# Tracing replacements in a minibinder against a bacterial MIP18 family-like protein

The binder covered a surface built from helix, loop and strand on a bacterial MIP18 family-like domain-containing protein. This surface mixed nonpolar side chains with serines, charged residues and exposed backbone. All structures and outcomes here were computed by a model, and none was tested experimentally.

Target sequence: MRTELNEVEKRVVEELKKVKDPETGSDIVSLGLVYGMTIEGSYAEIWVSFARRLNVCPFCKAIGWTMIDKITRDIVARLEAMGFRRIKVVESINPSIAYYGGEEEG

Starting binder, 77 residues: GKSPKEIVKEIYSKNPEIFEKVLRKSRFLKALGVETKEDFIDFLEEMYKNYLKMYGGDEEKAEEELLAYVKPESDLN

Modelled complex:
């Protein structure tokens, strides 16, 4: 028996490593902005650390929402291209805060 | 001076339990291929270098960012 979810998770991580922070040019994984994920069938939920980054980085506070929006859109576009049909991007310290897919009615 | 890897190893050794808890519990790190302490130190070194770049070489701020990555996990899980 093989763990097919583990292989899907690895591919998601590979795609997330391609998402760059527009201010630094570094990928969001190596910047510690992605904390986790939940993958179930065609559903993908990405847990991001945007709120904490805004609290500890004065530069991020000045342009934070524009940066968050650009990164979130890139994550979503890549996951859609992989075939995920329902996508959430949520705050890791408070998952009820959604940057994408939070109150989208099914 | 000390290399970024030596600095990360020192930071790790000051409070190893915090780092080891994250390494054991994170499915995301496992998906990244970060499974051993050595893998995690390499990952943290890359992260620390990015923080140094972000803060213009300020080692104290880079260390604070690195610790923030591992410390708040207790609030999440």
């Amino acid at each position: 028996m093989r763990t097919e979810l583990n292989e899907v998770e690895k591919r998601v991580v590979e795609e997330l490593k391609k998402v760059k922070d527009p201010e630094t040019g570094s990928d969001i994984v190596s910047l510690g902005l992605v904390y986790g994920m939940t993958i179930e069938g065609s559903y993908a939920e990405i847990w991001v650390s945007f709120a904490r980054r805004l609290n500890v980085c004065p530069f991020c506070k000045a342009i934070g929402w524009t940066m968050i929006d650009k990164i979130t859109r890139d994550i979503v576009a890549r996951l859609e291209a992989m075939g995920f049909r329902r996508i959430k991007v949520v705050e890791s310290i408070n998952p009820s805060i959604a940057y994408y897919g939070g109150e989208e009615e099914g | 001076g000390k290399s970024p890897k030596e600095i990360v190893k020192e930071i790790y050794s000051k409070n190893p339990e915090i780092f080891e808890k994250v390494l054991r519990k994170s499915r995301f790190l496992k998906a990244l291929g970060v499974e051993t302490k050595e893998d995690f130190i390499d990952f943290l070194e890359e992260m620390y270098k990015n923080y140094l770049k972000m803060y213009g070489g300020d080692e104290e701020k880079a260390e604070e960012e690195l610790l923030a990555y591992v410390k708040p996990e207790s609030d999440l899980n």

Each design made one replacement in the binder and was compared with the running best, initially the starting binder.

## Design 1: Ala31→Arg

Binder Ala31, in helix 3, rested against Glu9 on a target helix. Replacing it with arginine was predicted to be very harmful. The model found no reliable bound arrangement. Although arginine could in principle pair with glutamate, its long side chain may not have fitted where a methyl group had been.

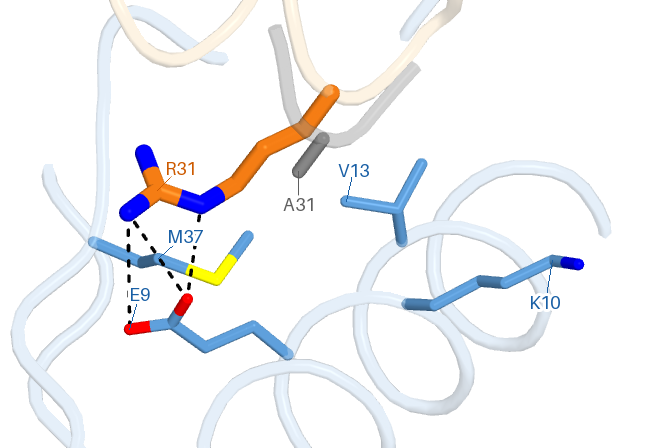
Ala31→Arg near target Glu9, Lys10, Val13 and Met37, with the old side chain gray, the new one orange and target residues blue. Dashes in these pictures mark polar contacts in a single prediction; some don't hold up in repeat predictions, and the text doesn't count them.

## Design 2: Ala68→Gln

In binder helix 5, Ala68 touched target Arg52. Glutamine here was predicted to be harmful. It lay against the same arginine and gained no hydrogen bond, so the contacts offered no clear explanation for the setback.

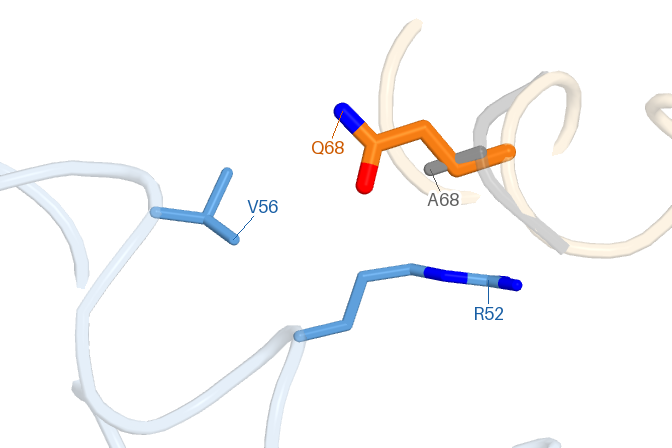
Ala68→Gln beside target Arg52 and Val56.

## Design 3: Glu46→Tyr

Glu46, in binder helix 4, leaned on target Ser30 and sat near the like charge of target Asp27. The change to tyrosine was predicted to be strongly harmful, and the binder's placement became uncertain. Any relief from charge repulsion may have been outweighed by a bulky ring that suited this polar loop poorly.

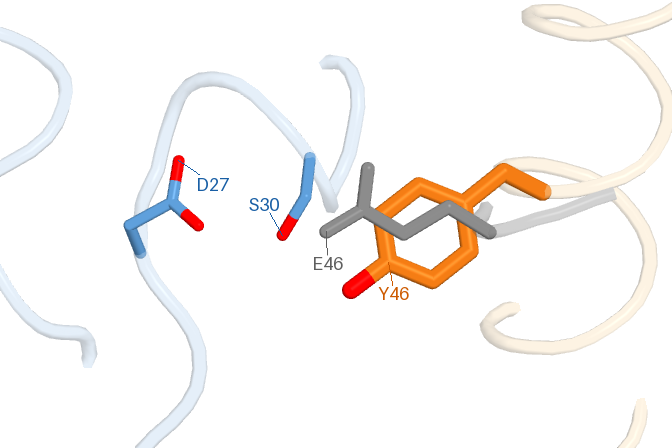
Glu46→Tyr near target Asp27 and Ser30.

## Design 4: Pro72→Ile

Pro72, in binder helix 5, had no consistent contact with the target. Isoleucine in its place was predicted to be helpful. The new side chain nestled against target Tyr35 and Ile93, probably burying nonpolar surface that proline had left uncovered. Removing proline may also have steadied the helix. This design became the running best, and Ile72 was carried forward.

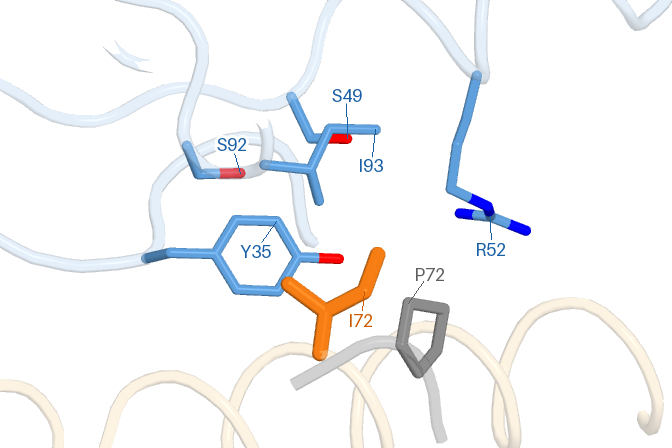
Pro72→Ile among target Tyr35, Arg52, Ser92 and Ile93.

## Design 5: Tyr69→Met

Binder Tyr69, also in helix 5, lay against target Gly32 and Tyr35. Methionine was predicted to be very harmful, leaving no dependable model of the complex. Glycine exposes backbone that a flat ring can cover, and a flexible chain was probably a poor substitute.

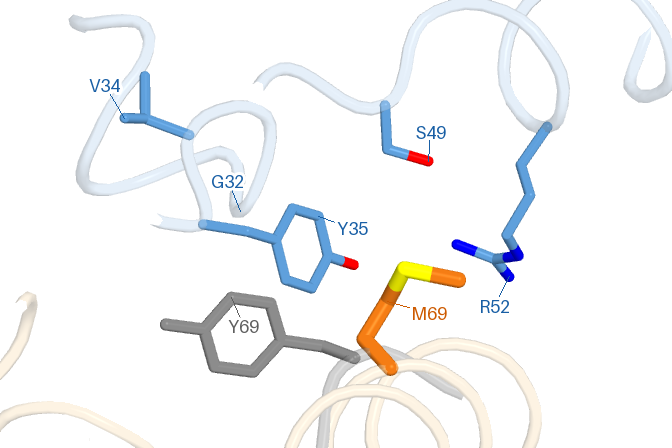
Tyr69→Met overlaid on the earlier design's pose, near target Gly32, Val34 and Tyr35.

## Design 6: Glu46→Pro

Proline was placed at binder position 46, where glutamate touched target Ser30 near Asp27. This was predicted to be severely harmful, and the binder could not be positioned with confidence. Proline lacks the backbone NH used in helical hydrogen bonding, so it may have distorted helix 4 besides giving up the reach to the serine.

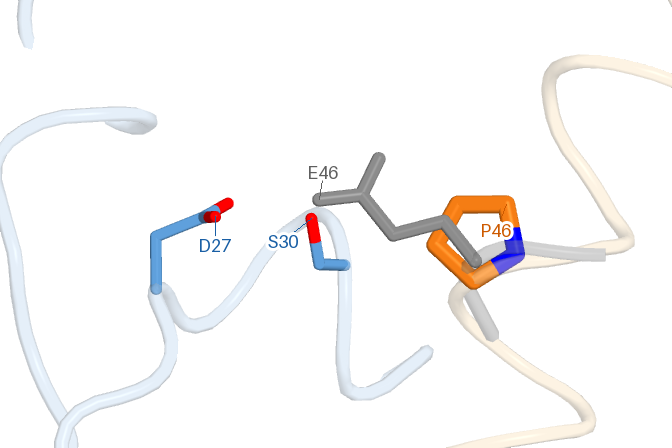
Glu46→Pro beside target Asp27 and Ser30.

## Design 7: Met47→Ala

Met47, in binder helix 4, covered target Gly32. Shortening it to alanine was predicted to be highly harmful. No convincing bound pose emerged. Because glycine has no side chain, the binder has to fill the space above it, and alanine likely left a gap.

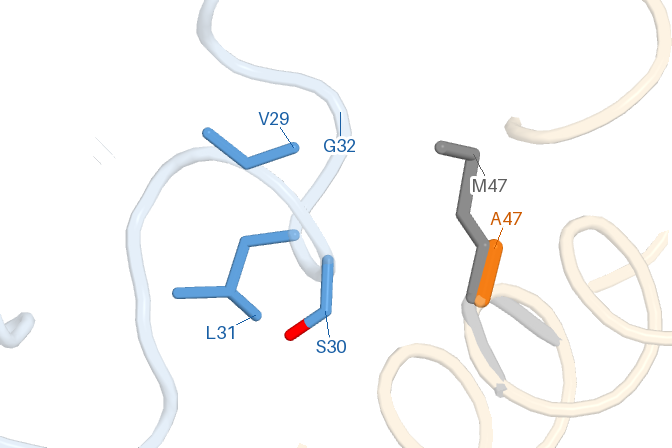
Met47→Ala superimposed on the earlier design's pose, facing target Val29, Ser30, Leu31 and Gly32.

## Design 8: Glu46→Gln

Binder Glu46, next to target Ser30 and Asp27, was exchanged for its neutral counterpart, glutamine. The exchange was predicted to be harmful, though less so than tyrosine or proline. Gln46 only grazed Ser30. Keeping that contact may have mattered more than removing the repulsion, but the contacts did not reveal why glutamate held it better.

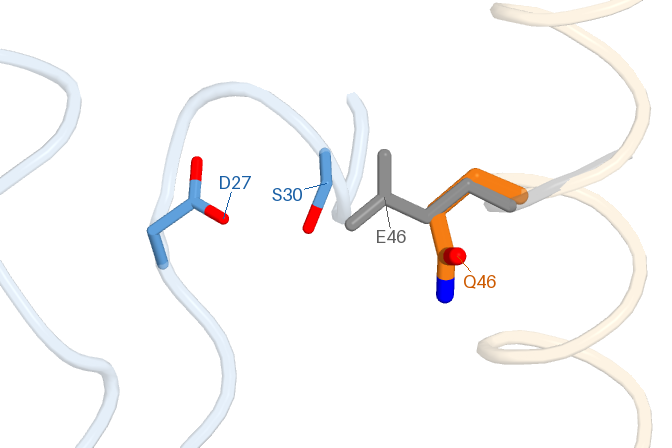
Glu46→Gln next to target Asp27 and Ser30.

## Design 9: Asn50→Val

From binder helix 4, Asn50 hydrogen-bonded to target Ser26 and to both the side chain and backbone of Ser30, while touching Leu31. Valine was predicted to be very harmful, and the complex had no trustworthy geometry. Valine's side chain cannot form hydrogen bonds, so the loop's polar groups presumably lost their partner.

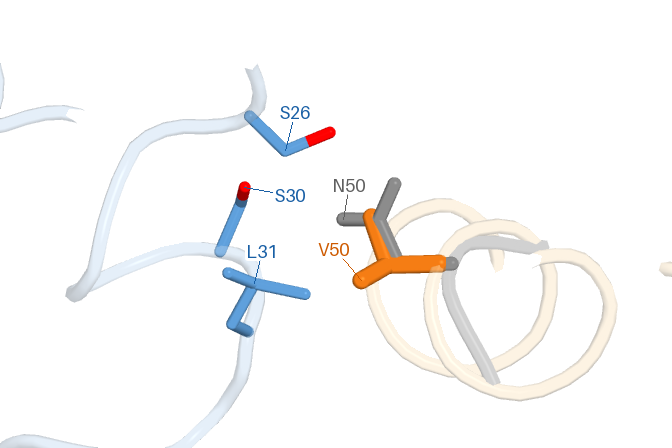
Asn50→Val laid over the earlier design's pose, near target Ser26, Ser30 and Leu31.

## Design 10: Met47→Tyr

Tyrosine replaced binder Met47 over target Gly32. This was predicted to be strongly harmful. The ring touched target Leu31 as well as Gly32, and binder Met54 picked up target Thr24, but binder Asn50 lost a hydrogen bond to target Ser30. Taken with the alanine result, this suggested a space that suited methionine's size and flexibility.

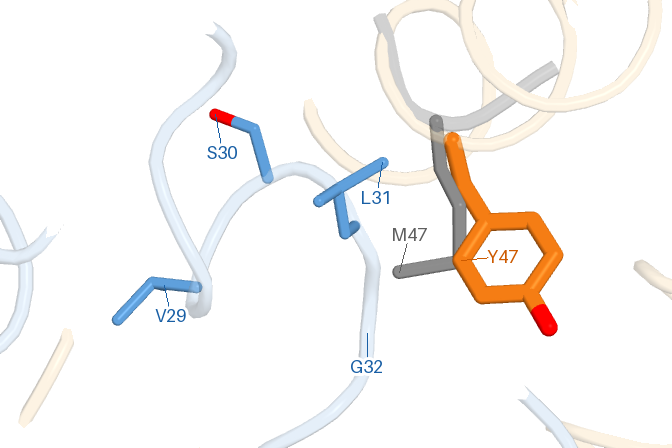
Met47→Tyr facing target Val29, Ser30, Leu31 and Gly32.

## Design 11: Asn50→Gln

Binder Asn50, the hydrogen-bonding partner of target Ser26 and Ser30, was lengthened to glutamine. The extra methylene was predicted to be very harmful. Gln50 still bonded to Ser26 and touched Leu31, but no longer bonded to Ser30. Binder Glu46 also drew away from the loop, and binder Ala31 left target Glu9. The site apparently needed an amide at just the right distance.

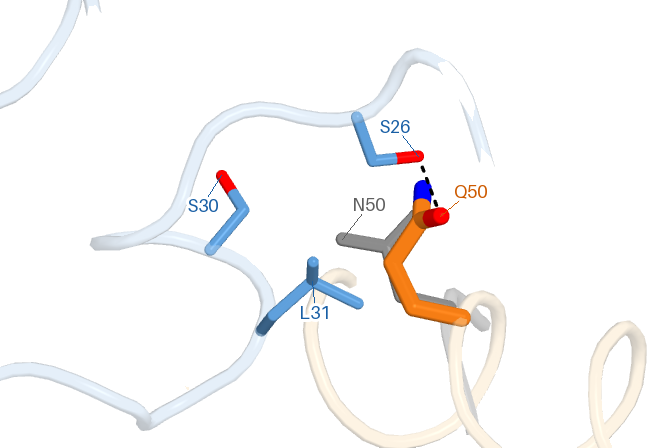
Asn50→Gln beside target Ser26, Ser30 and Leu31.

## Design 12: Glu73→Gln

Glu73, in binder helix 5, rested on Tyr35 in a target strand. Glutamine was predicted to be helpful. It kept that contact and added a hydrogen bond to the backbone of Tyr35, plausibly because an amide can donate a hydrogen bond where a carboxylate cannot.

Elsewhere, binder Tyr69 gained a hydrogen bond to the backbone of target Val34 and binder Phe43 touched target Val29, while binder Tyr51 lost its hold on target Leu31. This design, carrying Ile72 and Gln73, became the running best.

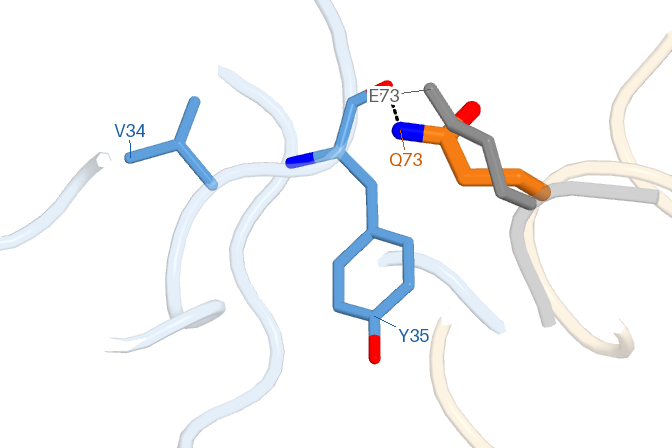
Glu73→Gln alongside target Val34 and Tyr35.

## Design 13: Ala31→Leu

In the running best, binder Ala31 sat against target Glu9, Lys10 and Val13. Enlarging it to leucine was predicted to be harmful. Leucine reached the same residues, while binder Phe43 lost contact with target Val29. The added bulk may have nudged the binder away from the surface.

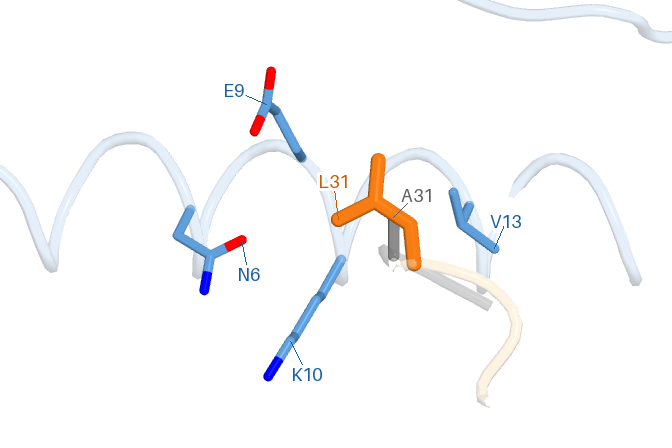
Ala31→Leu near target Asn6, Glu9, Lys10 and Val13.

## Design 14: Lys5→Arg

Lys5, in binder helix 1, made no lasting contact with the target. Arginine was predicted to be harmless, with essentially no change. It also stayed clear of the target and preserved the positive charge, which likely explained the tie. The running best kept lysine.

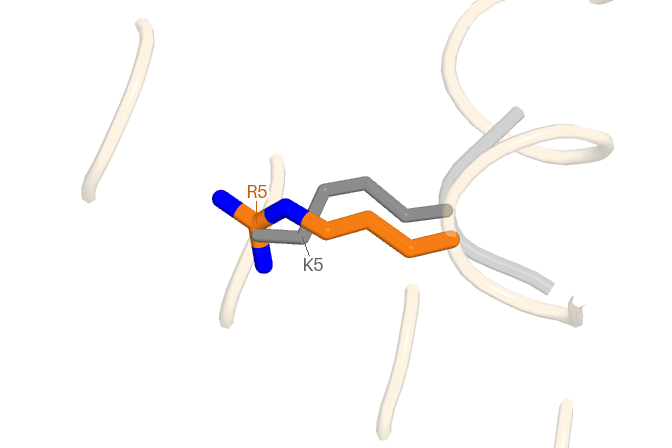
Lys5→Arg, with no target residue near enough to be drawn.

## Design 15: Ala31→Asp

Aspartate took the place of binder Ala31 against target Glu9, Lys10 and Val13. It was predicted to be harmful. Of those neighbors, Asp31 touched only Glu9, bringing like charges together. Binder Tyr51 regained its hydrogen bond to the backbone of target Leu31, but binder Phe43 lost target Val29. Repulsion probably added to the cost of a larger side chain.

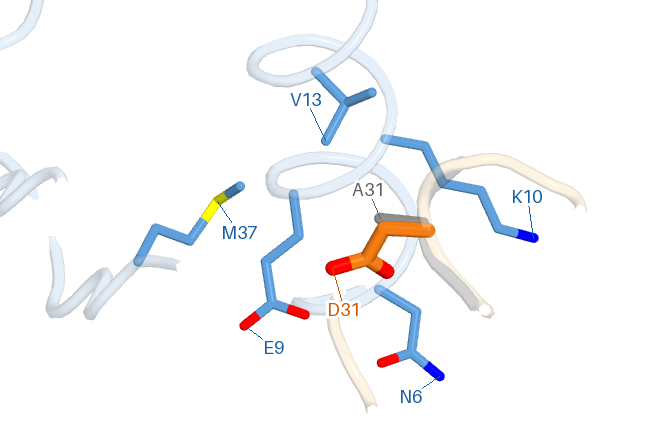
Ala31→Asp among target Glu9, Lys10, Val13 and Met37.

## Design 16: Tyr69→Leu

Binder Tyr69 by now combined packing on target Gly32 and Tyr35 with a hydrogen bond to the Val34 backbone. Leucine was predicted to be severely harmful. It merely brushed target Leu31, Gly32, Ser49 and Arg52. Binder Tyr51 returned to target Leu31, but binder Gln73 lost its backbone hydrogen bond and binder Leu76 left target Trp47. Like methionine, leucine lacked the ring and hydroxyl that seemed to seat helix 5.

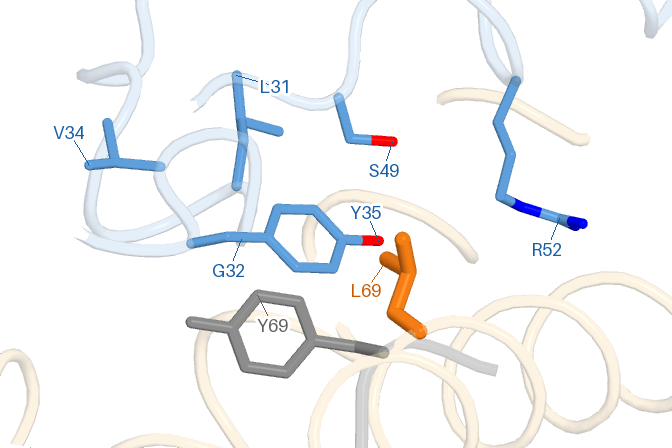
Tyr69→Leu near target Gly32, Val34, Tyr35 and Arg52.

## Design 17: Ala31→Lys

Binder Ala31, tucked against target Glu9, Lys10 and Val13, was changed to lysine. This was predicted to be very harmful. Lys31 formed a salt bridge with Glu9 and a hydrogen bond to the backbone of target Met37, yet binder Phe28 lost target Val13 and binder Phe43 lost target Val29. The polar gains apparently could not repay the lost nonpolar packing. Every replacement here was larger than alanine and did worse, pointing to limited room.

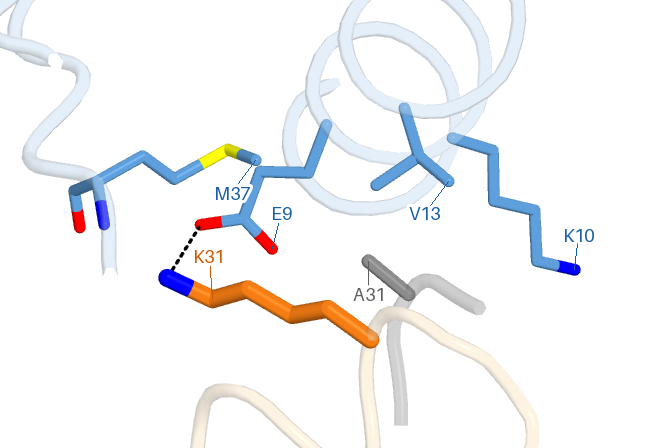
Ala31→Lys beside target Glu9, Lys10, Val13 and Met37.

## Design 18: Gln73→Trp

Binder Gln73 touched target Tyr35 and hydrogen-bonded to its backbone. Tryptophan was predicted to be strongly harmful. It retained both interactions, and binder Ile72 reached target Arg52, but binder Phe28 lost contact with Tyr35. The large ring may have disturbed the fit around that tyrosine, although the contacts only partly explained so large a loss.

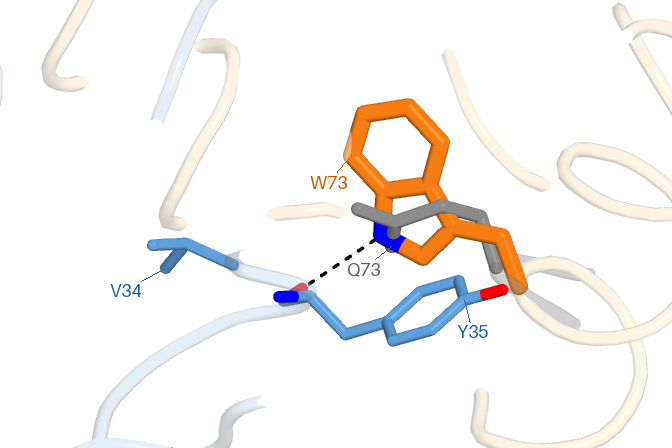
Gln73→Trp alongside target Val34 and Tyr35.

## What the target wants from a binder

Design 12, with Pro72→Ile/Glu73→Gln, was the overall best. It was predicted to be far better than the starting binder, and its interface was modelled with confidence.

Final binder: GKSPKEIVKEIYSKNPEIFEKVLRKSRFLKALGVETKEDFIDFLEEMYKNYLKMYGGDEEKAEEELLAYVKIQSDLN

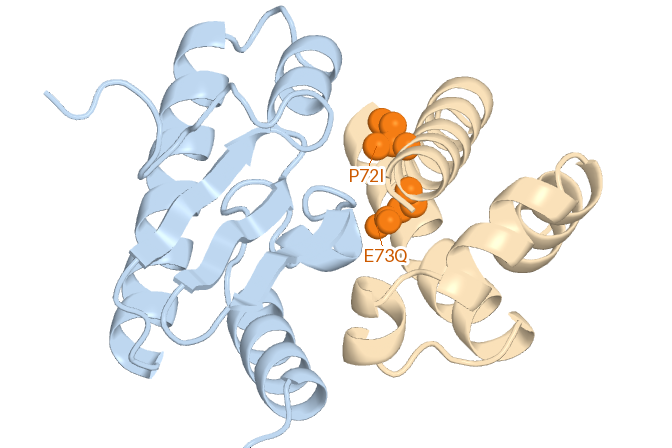
The final complex, with the target pale blue, the binder pale orange and the side chains changed by Pro72→Ile/Glu73→Gln as orange spheres.

Around target Tyr35, the predictions favored tyrosine at binder position 69, nonpolar isoleucine at 72 and a hydrogen-bonding amide at 73, where neither glutamate nor bulky tryptophan did as well. Along the target loop from Ser26 to Gly32, they favored the short amide of binder Asn50, the flexible Met47, and Glu46 despite its like-charged neighbor. Alanine was preferred at binder position 31 and, on the evidence of one comparison, at 68.

Binder Phe28 and Leu32 covered the nonpolar patch around target Val13, and binder Glu65 formed a salt bridge with target Arg52. These positions were never varied, so their importance was untested.

The predictions argued against enlarging binder Ala31 even to gain a salt bridge, putting proline at 46, resizing the side chains at 47 and 50, or giving up the ring at 69. They favored new contacts that left the close fit around target Ser30, Gly32 and Tyr35 intact.